The binder covered a loop-rich face of a B30.2/SPRY domain-containing protein from Adineta steineri, where exposed aromatic side chains lie among polar and charged ones. Structures and binding effects alike were model predictions, and experiments might show something different.

Target sequence: MPDDIFEMFAGDLEIKDNGQVVEHGPTIGHAVVRGSGEYSSGEHRFQFKIESYNMNKWIFFGIISHKVTMRSNTWAIPSCYGWGGQDSTTLNLAMHAGLNGYSCDFELNDIIELILDCDHRLIRLTNLRTKRTHMMDINLLKCPFPWHFLLNIFYPNDQVRILYTDSQEI

Starting 66-residue minibinder: VTDEQIDEYFKLVKDNNVDLESIRLFGPPVISGALENEDFSKDEAAEFILKSLKEKAEHRVRKQKQ

Predicted starting complex, target first:
């Protein structure tokens, strides 16, 4: 089955709608969820819809290595790469603000596209409403294959739905 | 994360001249993340918070310049 779903999580999250939806519980705090798919080659495209969004705006989209143990707060730990709220990125254990011109433009009902380009060792993030695209090179020593997509959610009741998954294998 | 842990790290951040406005606007996810990281010592968490908040403060200044 090539479909990807929200599967393994840590922290105050609930998986709904047969793995298509993740919702943060009522307790404020970091929680992370990993997709079920493992990727080591090819290009993989995911589209996520922000269906509930706290006014303080913190949702992170990125990747994690399969080899890293899941914890409720993996966005500051090795193997986690991606883009979060408040103009932040996570790259090699470091938080950066505005890296390469990143400015978080996520709004309620936006569709955020994440591309895992395993062959070129990079990930891309596009907001389909604004058409802004950001790219990040991945250090395989810090984030070895296989990759999973990863979301990090912080505020109560924030909710994200997987709309689309597509894979192009070599 | 406890109020005591937050106060401890705010003191370290203030002693290093991090902009208080940036702490208020960008603080809780960064602070919570560092304090809840099982792999961080207290010193590592403080350094992560300080570096992150300094970067956010510098970023905010860059956005407001012009």
């Amino acid at each position: 089955m090539p479909d990807d779903i929200f599967e393994m999580f840590a922290g105050d999250l609930e998986i709904k709608d047969n793995g298509q939806v993740v919702e943060h519980g009522p307790t404020i705090g970091h929680a992370v969820v990993r997709g079920s798919g493992e990727y080591s080659s090819g290009e993989h495209r995911f589209q996520f819809k922000i269906e509930s969004y706290n006014m303080n705006k913190w949702i992170f989209f990125g990747i994690i290595s399969h080899k890293v143990t899941m914890r409720s707060n993996t966005w500051a730990i090795p193997s986690c790469y991606g883009w979060g709220g408040q103009d932040s990125t996570t790259l090699n254990l470091a938080m950066h603000a505005g890296l390469n011109g990143y400015s978080c433009d996520f709004e309620l009902n936006d569709i955020i596209e994440l591309i895992l380009d395993c062959d070129h060792r990079l990930i891309r993030l596009t907001n389909l409403r604004t058409k802004r695209t950001h790219m990040m090179d991945i250090n395989l020593l810090k984030c070895p294959f296989p990759w999973h997509f990863l979301l990090n959610i912080f505020y109560p009741n924030d909710q994200v739905r997987i709309l689309y998954t597509d894979s192009q294998e070599i | 994360v406890t109020d005591e842990q937050i106060d401890e790290y705010f003191k370290l951040v203030k002693d290093n001249n991090v902009d208080l406005e940036s702490i208020r606007l960008f603080g809780p996810p960064v602070i919570s993340g560092a304090l809840e990281n099982e792999d961080f010592s207290k010193d590592e968490a403080a350094e992560f918070i300080l570096k992150s908040l300094k970067e956010k403060a510098e970023h905010r200044v860059r956005k407001q310049k012009q």

At the start, the binder's second helix lay across target W58, W75, Q86 and F154, the following loop reached target R71, and the third helix ran along target D87 and M95 to G98. Every mutation below was made in the binder, starting from the current lead.

The first variant, F26Y, changed a second-helix phenylalanine that rested against target Q86. The predicted interaction gained strength, and this became the current lead. Tyrosine kept the contact, and binder L25 gained a backbone hydrogen bond to Q86, although hydrogen bonds to target H96 and A97 were lost. A more polar ring may have suited the glutamine.

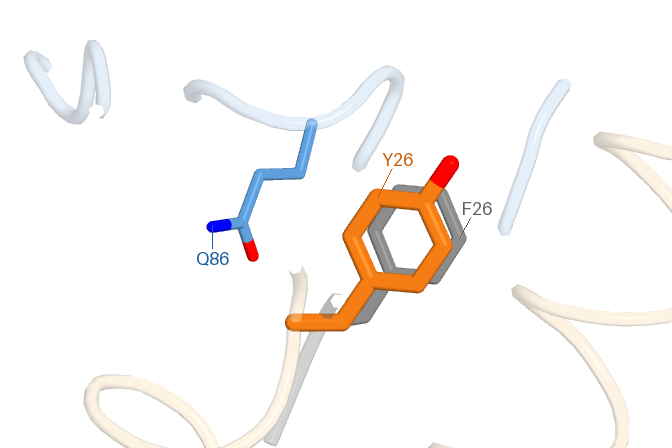
F26Y beside target Q86, with the old side chain gray, the new one orange and target residues blue. In every panel, a dashed line is a polar contact in that particular model; a bond that most other predictions lack is treated as absent in the text.

L25N replaced the leucine that made this backbone bond to target Q86. It was predicted to leave a poorer binder. The variant could not be placed reliably, so no contacts explained the loss, though asparagine generally favors helices less than leucine does.

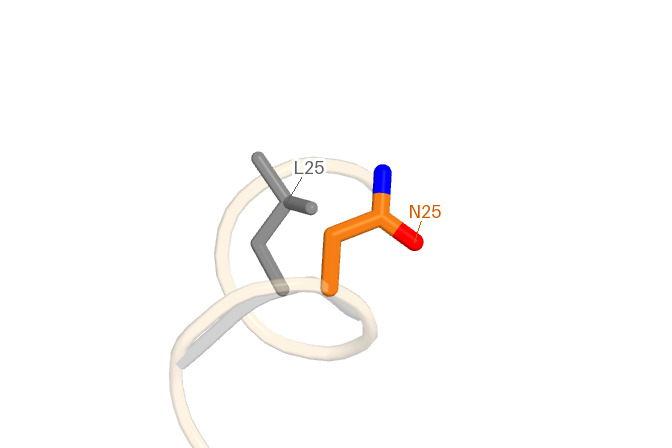
L25N, with no target residue close enough to draw.

N37E and F48V together changed a loop residue touching target A76 and a third-helix ring touching target W75. Modelled recognition of the target was far poorer. No dependable binding arrangement emerged, and the added charge could not be separated from the loss of hydrophobic bulk.

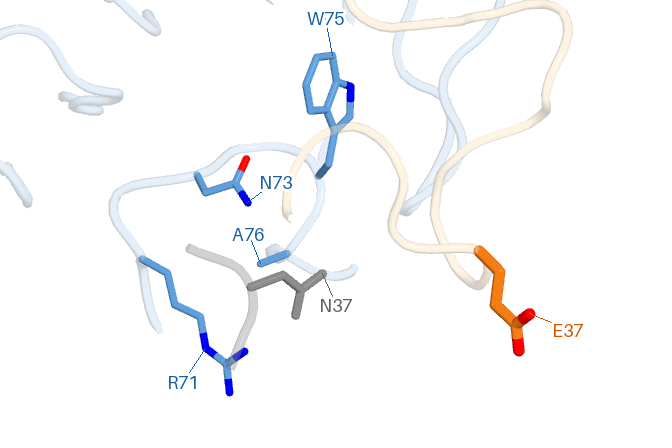
N37E laid onto the earlier design's pose, near target R71, N73, W75 and A76.

Y26L exchanged the ring lying against target Q86 for a branched side chain. The predicted complex was weaker. Leucine only grazed Q86, and backbone bonds to target Q86 and N73 disappeared. It probably lacked the reach of either ring.

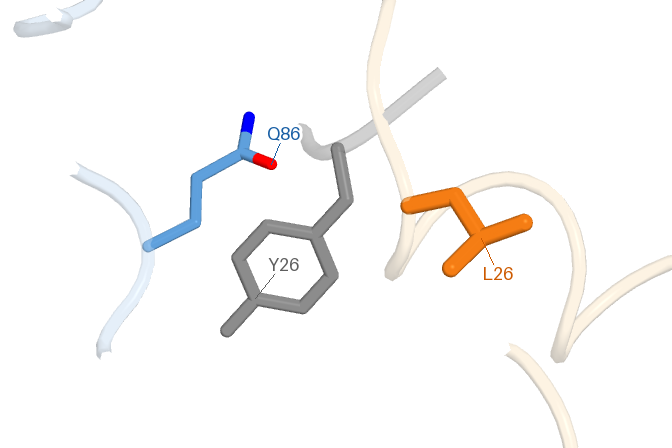
Y26L beside target Q86.

P29I came with K56Y. The proline had contacted target W58, Q86 and F154 and made a backbone bond to target H30, while the third-helix lysine hydrogen-bonded to target Q86 and S88 and touched M95. Computed affinity was higher, and both mutations were carried forward. Isoleucine kept the backbone bond and nestled among target H30, W58, W75 and F154, while tyrosine hydrogen-bonded to Q86 and lay against it and A97. Either fit could have helped.

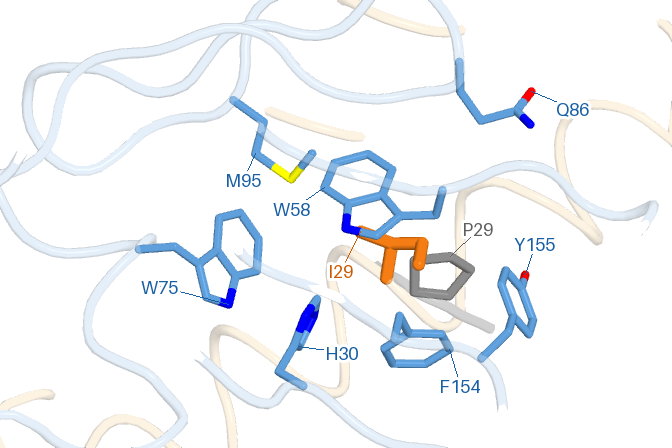
P29I among target H30, W58, W75, Q86, M95, F154 and Y155.

L25N was tried again, now that the leucine leaned on target N56 and Q86. The modelled interaction lost strength. Asparagine merely brushed these residues and target Y155, suggesting that leucine's nonpolar bulk was useful even beside polar partners.

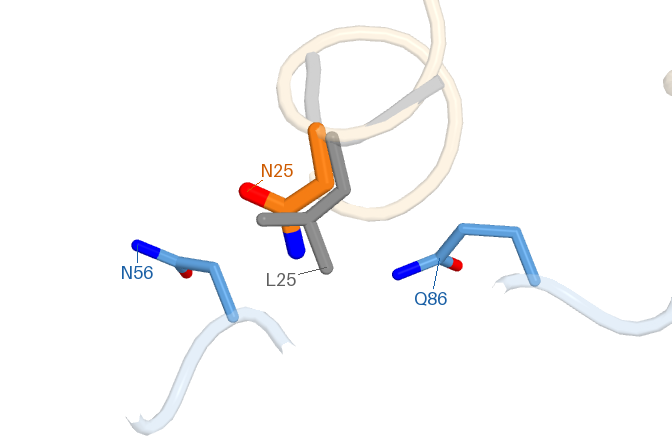
L25N near target N56 and Q86.

I29Y and N37H altered the isoleucine among the target's aromatics and the asparagine now touching target N73. They were predicted to make a much poorer binder. The binder shifted, with tyrosine meeting target W58, W75 and M95 but losing H30 and F154, and histidine finding no stable partner. The ring may have been too large, though neither mutation was tested alone.

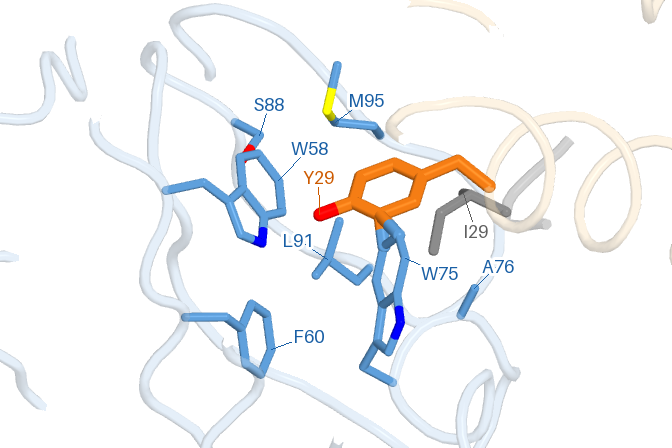
I29Y with the old binder laid onto the new pose, near target W58, F60, W75, A76, S88, L91 and M95.

P28K replaced a second-helix proline touching target F154. Predicted recognition was better, and the variant became the current lead. Lysine still touched F154 without forming a salt bridge, while binder S22 and Y26 gained backbone bonds to target Q86 and binder E36 lost its bonds to target S72 and N73. Removing the proline may have let the helix settle differently.

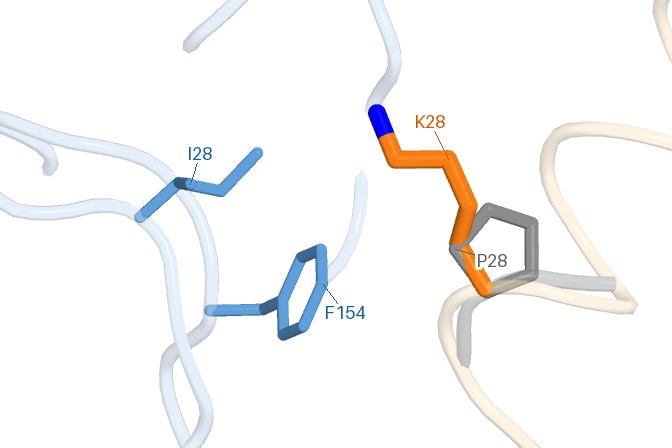
P28K near target I28 and F154.

G33A added a methyl group to a glycine whose backbone bonded to target T74. The modelled complex was about as tight, and the lead stood. Alanine touched target W75 instead, perhaps trading one small contribution for another.

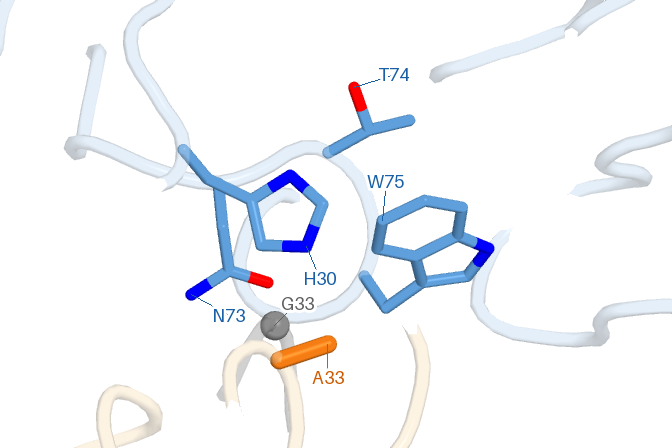
G33A near target H30, N73, T74 and W75.

F48Y added a hydroxyl to the ring covering target A76, L93 and M95. Predicted affinity was similar, and phenylalanine was kept. Tyrosine made only faint contact with L93 and M95, so the contacts did not explain the tolerance.

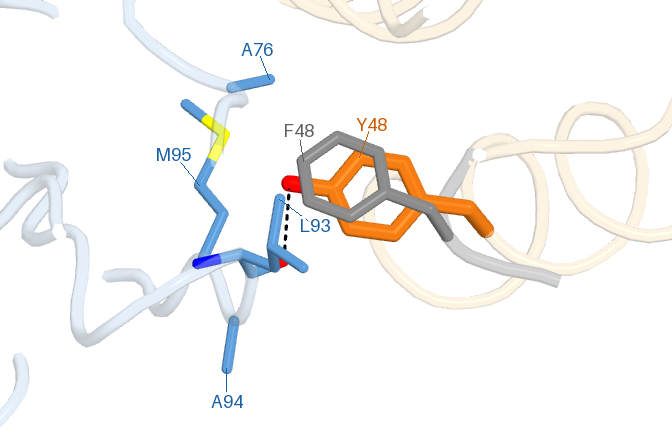
F48Y near target A76, L93, A94 and M95.

I29P restored proline in place of the isoleucine touching target H30, W58, W75 and F154. The computed interaction roughly kept its strength, and isoleucine stayed. Proline retained W58, F154 and the backbone bond to H30, while hydrogen bonds elsewhere shifted from target Q86 to N73 and S103. Either compact nonpolar residue seemed adequate, hinting that K56Y had mattered in the earlier pair.

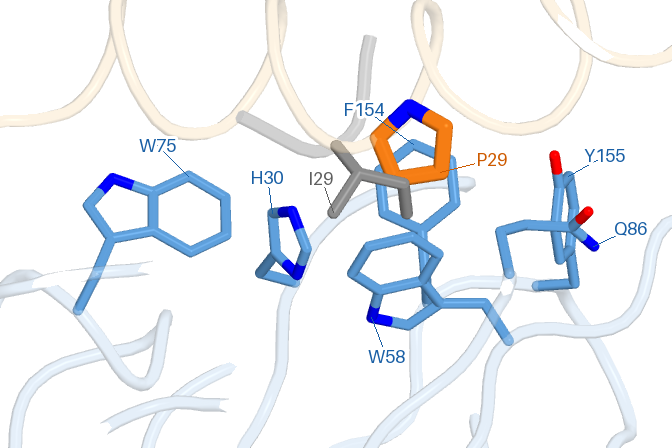
I29P among target H30, W58, W75, Q86, F154 and Y155.

E55L and Y56F changed third-helix neighbors that hydrogen-bonded to target H96 and Q86, respectively. The pair was predicted to give a poorer binder. Leucine still lay against H96, but phenylalanine scarcely reached target Q86 and A97. Both hydrogen bonds were gone, and either loss could have contributed.

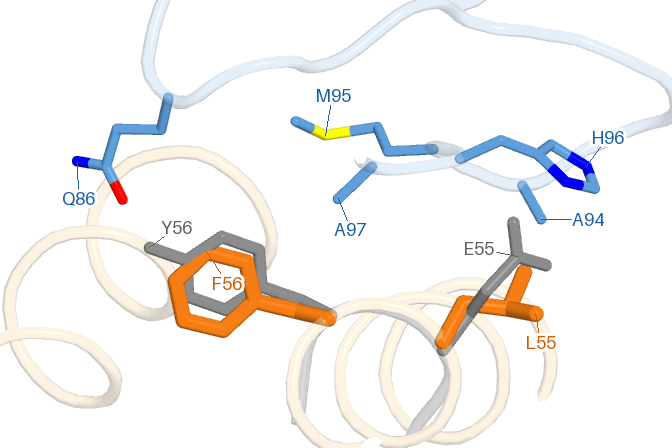
E55L and Y56F near target Q86, A94, M95, H96 and A97.

Y56W enlarged the ring that bonded to target Q86 and touched A97. Modelled recognition was poorer. Tryptophan contacted both but made no hydrogen bond, and binder S22 and Y26 also lost their backbone bonds to Q86. Tyrosine's hydroxyl therefore seemed more useful than extra ring area.

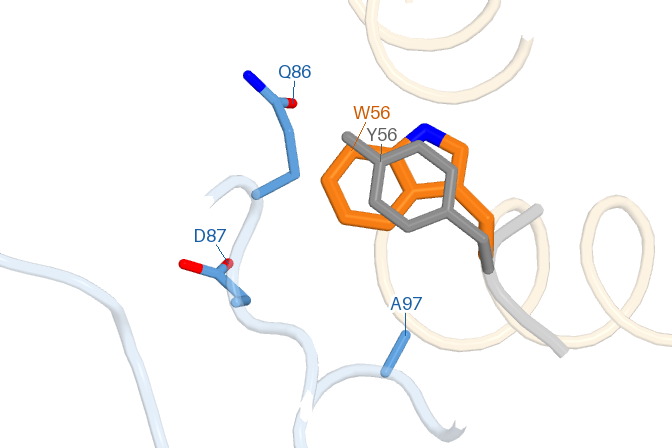
Y56W near target Q86, D87 and A97.

E55P and H59Q replaced the glutamate bonded to target H96 and a histidine that bonded to target D87 and touched A97 and G98. The predicted complex was far weaker. Both hydrogen bonds vanished, leaving glutamine against A97 and proline only just reaching it. Proline may also have distorted the third helix, but the two effects were not separable.

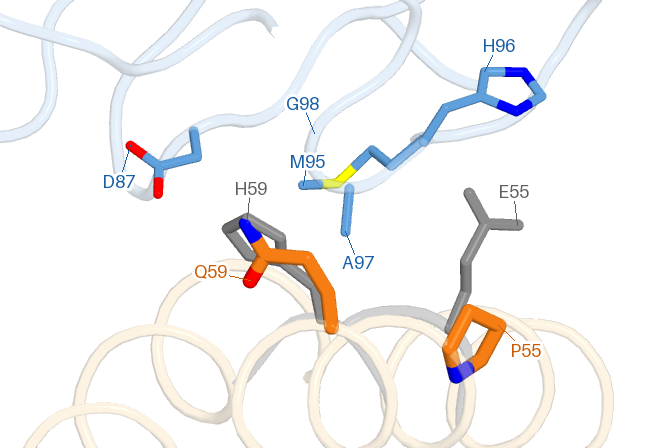
E55P and H59Q near target D87, M95, H96, A97 and G98.

E36D shortened a glutamate at the end of the second helix that touched target T74. Computed affinity was similar, and the mutation was not kept. Aspartate touched target N73 instead, suggesting that this polar loop accepted either length.

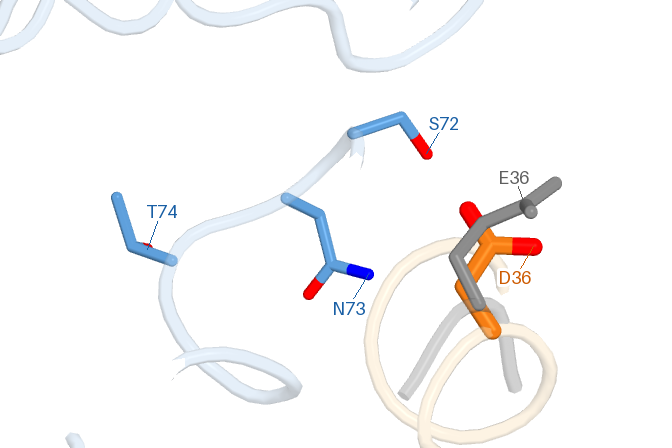
E36D near target S72, N73 and T74.

E55L was then tested alone, replacing the hydrogen-bond partner of target H96. The predicted interaction lost strength. Leucine kept the packing without the bond, so a polar residue probably suited this spot better. The result also meant that Y56F was not needed to explain the earlier pair's loss.

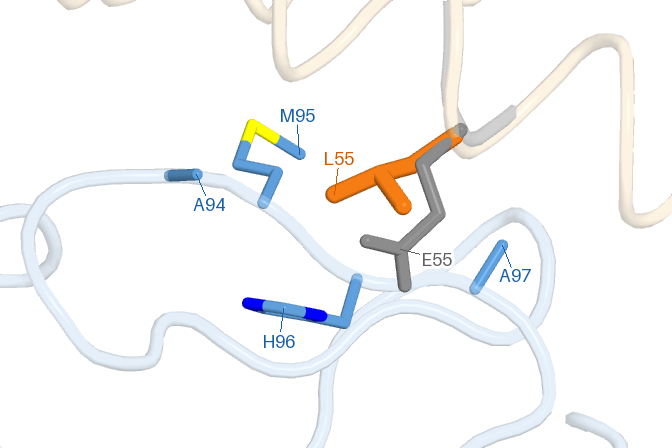
E55L near target A94, M95, H96 and A97.

H59R lengthened the residue that bonded to target D87 and lay against D87, A97 and G98. It was predicted to leave a poorer binder. Arginine formed a salt bridge with D87 and a bond to the backbone of target Y102, but no longer packed against D87. The close fit of histidine may have been worth more than the charge.

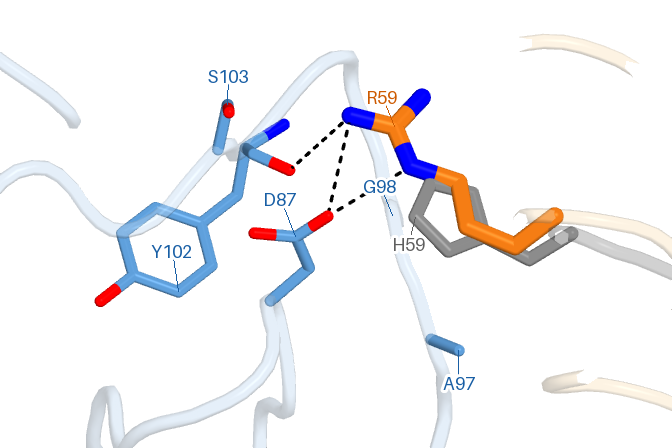
H59R near target D87, A97, G98, Y102 and S103.

S22L and Y26M changed second-helix residues with backbone bonds to target Q86, the tyrosine also touching Q86, S88 and M95. Predicted recognition was better, and both entered the current lead. Leucine hardly met Q86, whereas methionine spanned target W58, Q86 and M95. Binder R60 gained a salt bridge to target D87 and binder E38 a backbone bond to target S72, while the bond from binder E55 to H96 lapsed. Methionine's flexible reach was a plausible cause, but it was not isolated.

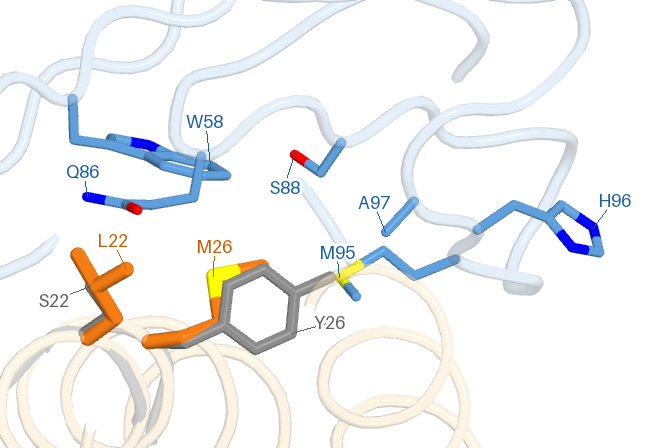
S22L and Y26M near target W58, Q86, S88, M95, H96 and A97.

M26L and K63A replaced that methionine, lying across target W58, Q86 and M95, and a third-helix lysine salt-bridged to target D87. The modelled complex was much weaker. Leucine touched only Q86, alanine had no lasting partner, and the second helix lost contacts with target H30 and T74. Leucine again seemed short of reach, although the missing salt bridge could have shared the blame.

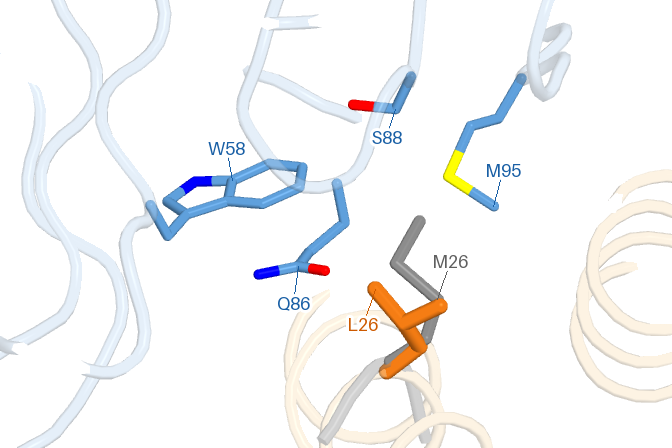
M26L near target W58, Q86, S88 and M95.

The best design overall carried S22L, F26M, P28K, P29I and K56Y. It had a confidently modelled interface and was predicted to bind far better than the start.

Final sequence: VTDEQIDEYFKLVKDNNVDLELIRLMGKIVISGALENEDFSKDEAAEFILKSLKEYAEHRVRKQKQ

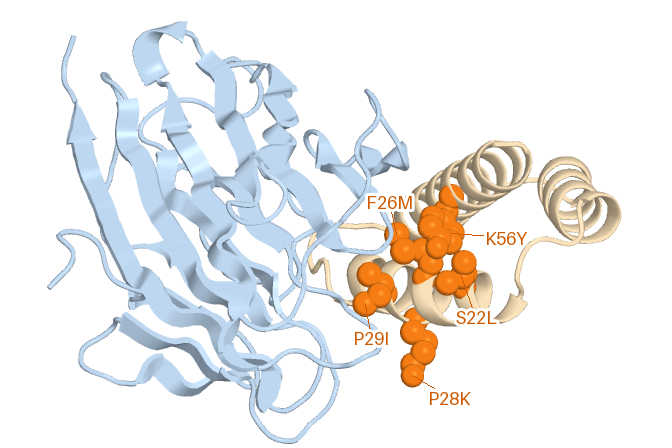
The final complex, with the target pale blue, the binder pale orange and side chains that differ from the start as orange spheres.

Taken together, the predictions favored nonpolar packing from the binder's second helix: leucine at 25 against target N56, methionine or an aromatic ring at 26 beside target Q86, and isoleucine or proline at 29 against target W58 and F154. Lysine was preferred to proline at binder position 28. On the third helix, they favored an aromatic ring at 48 near target L93 and M95, glutamate at 55 near H96, tyrosine at 56 bonding to Q86, and histidine at 59 against D87. Salt bridges completed the modelled interface, joining binder E38 and D39 to target R71 and binder R60 and K63 to target D87, though none was tested alone. Binder positions 33 and 36 tolerated small changes. The predictions argued against asparagine at 25, leucine at 26 or 55, tryptophan at 56 and arginine at 59. On evidence from paired mutations only, they also discouraged tyrosine at 29, valine at 48, proline at 55 and removal of the lysine at 63.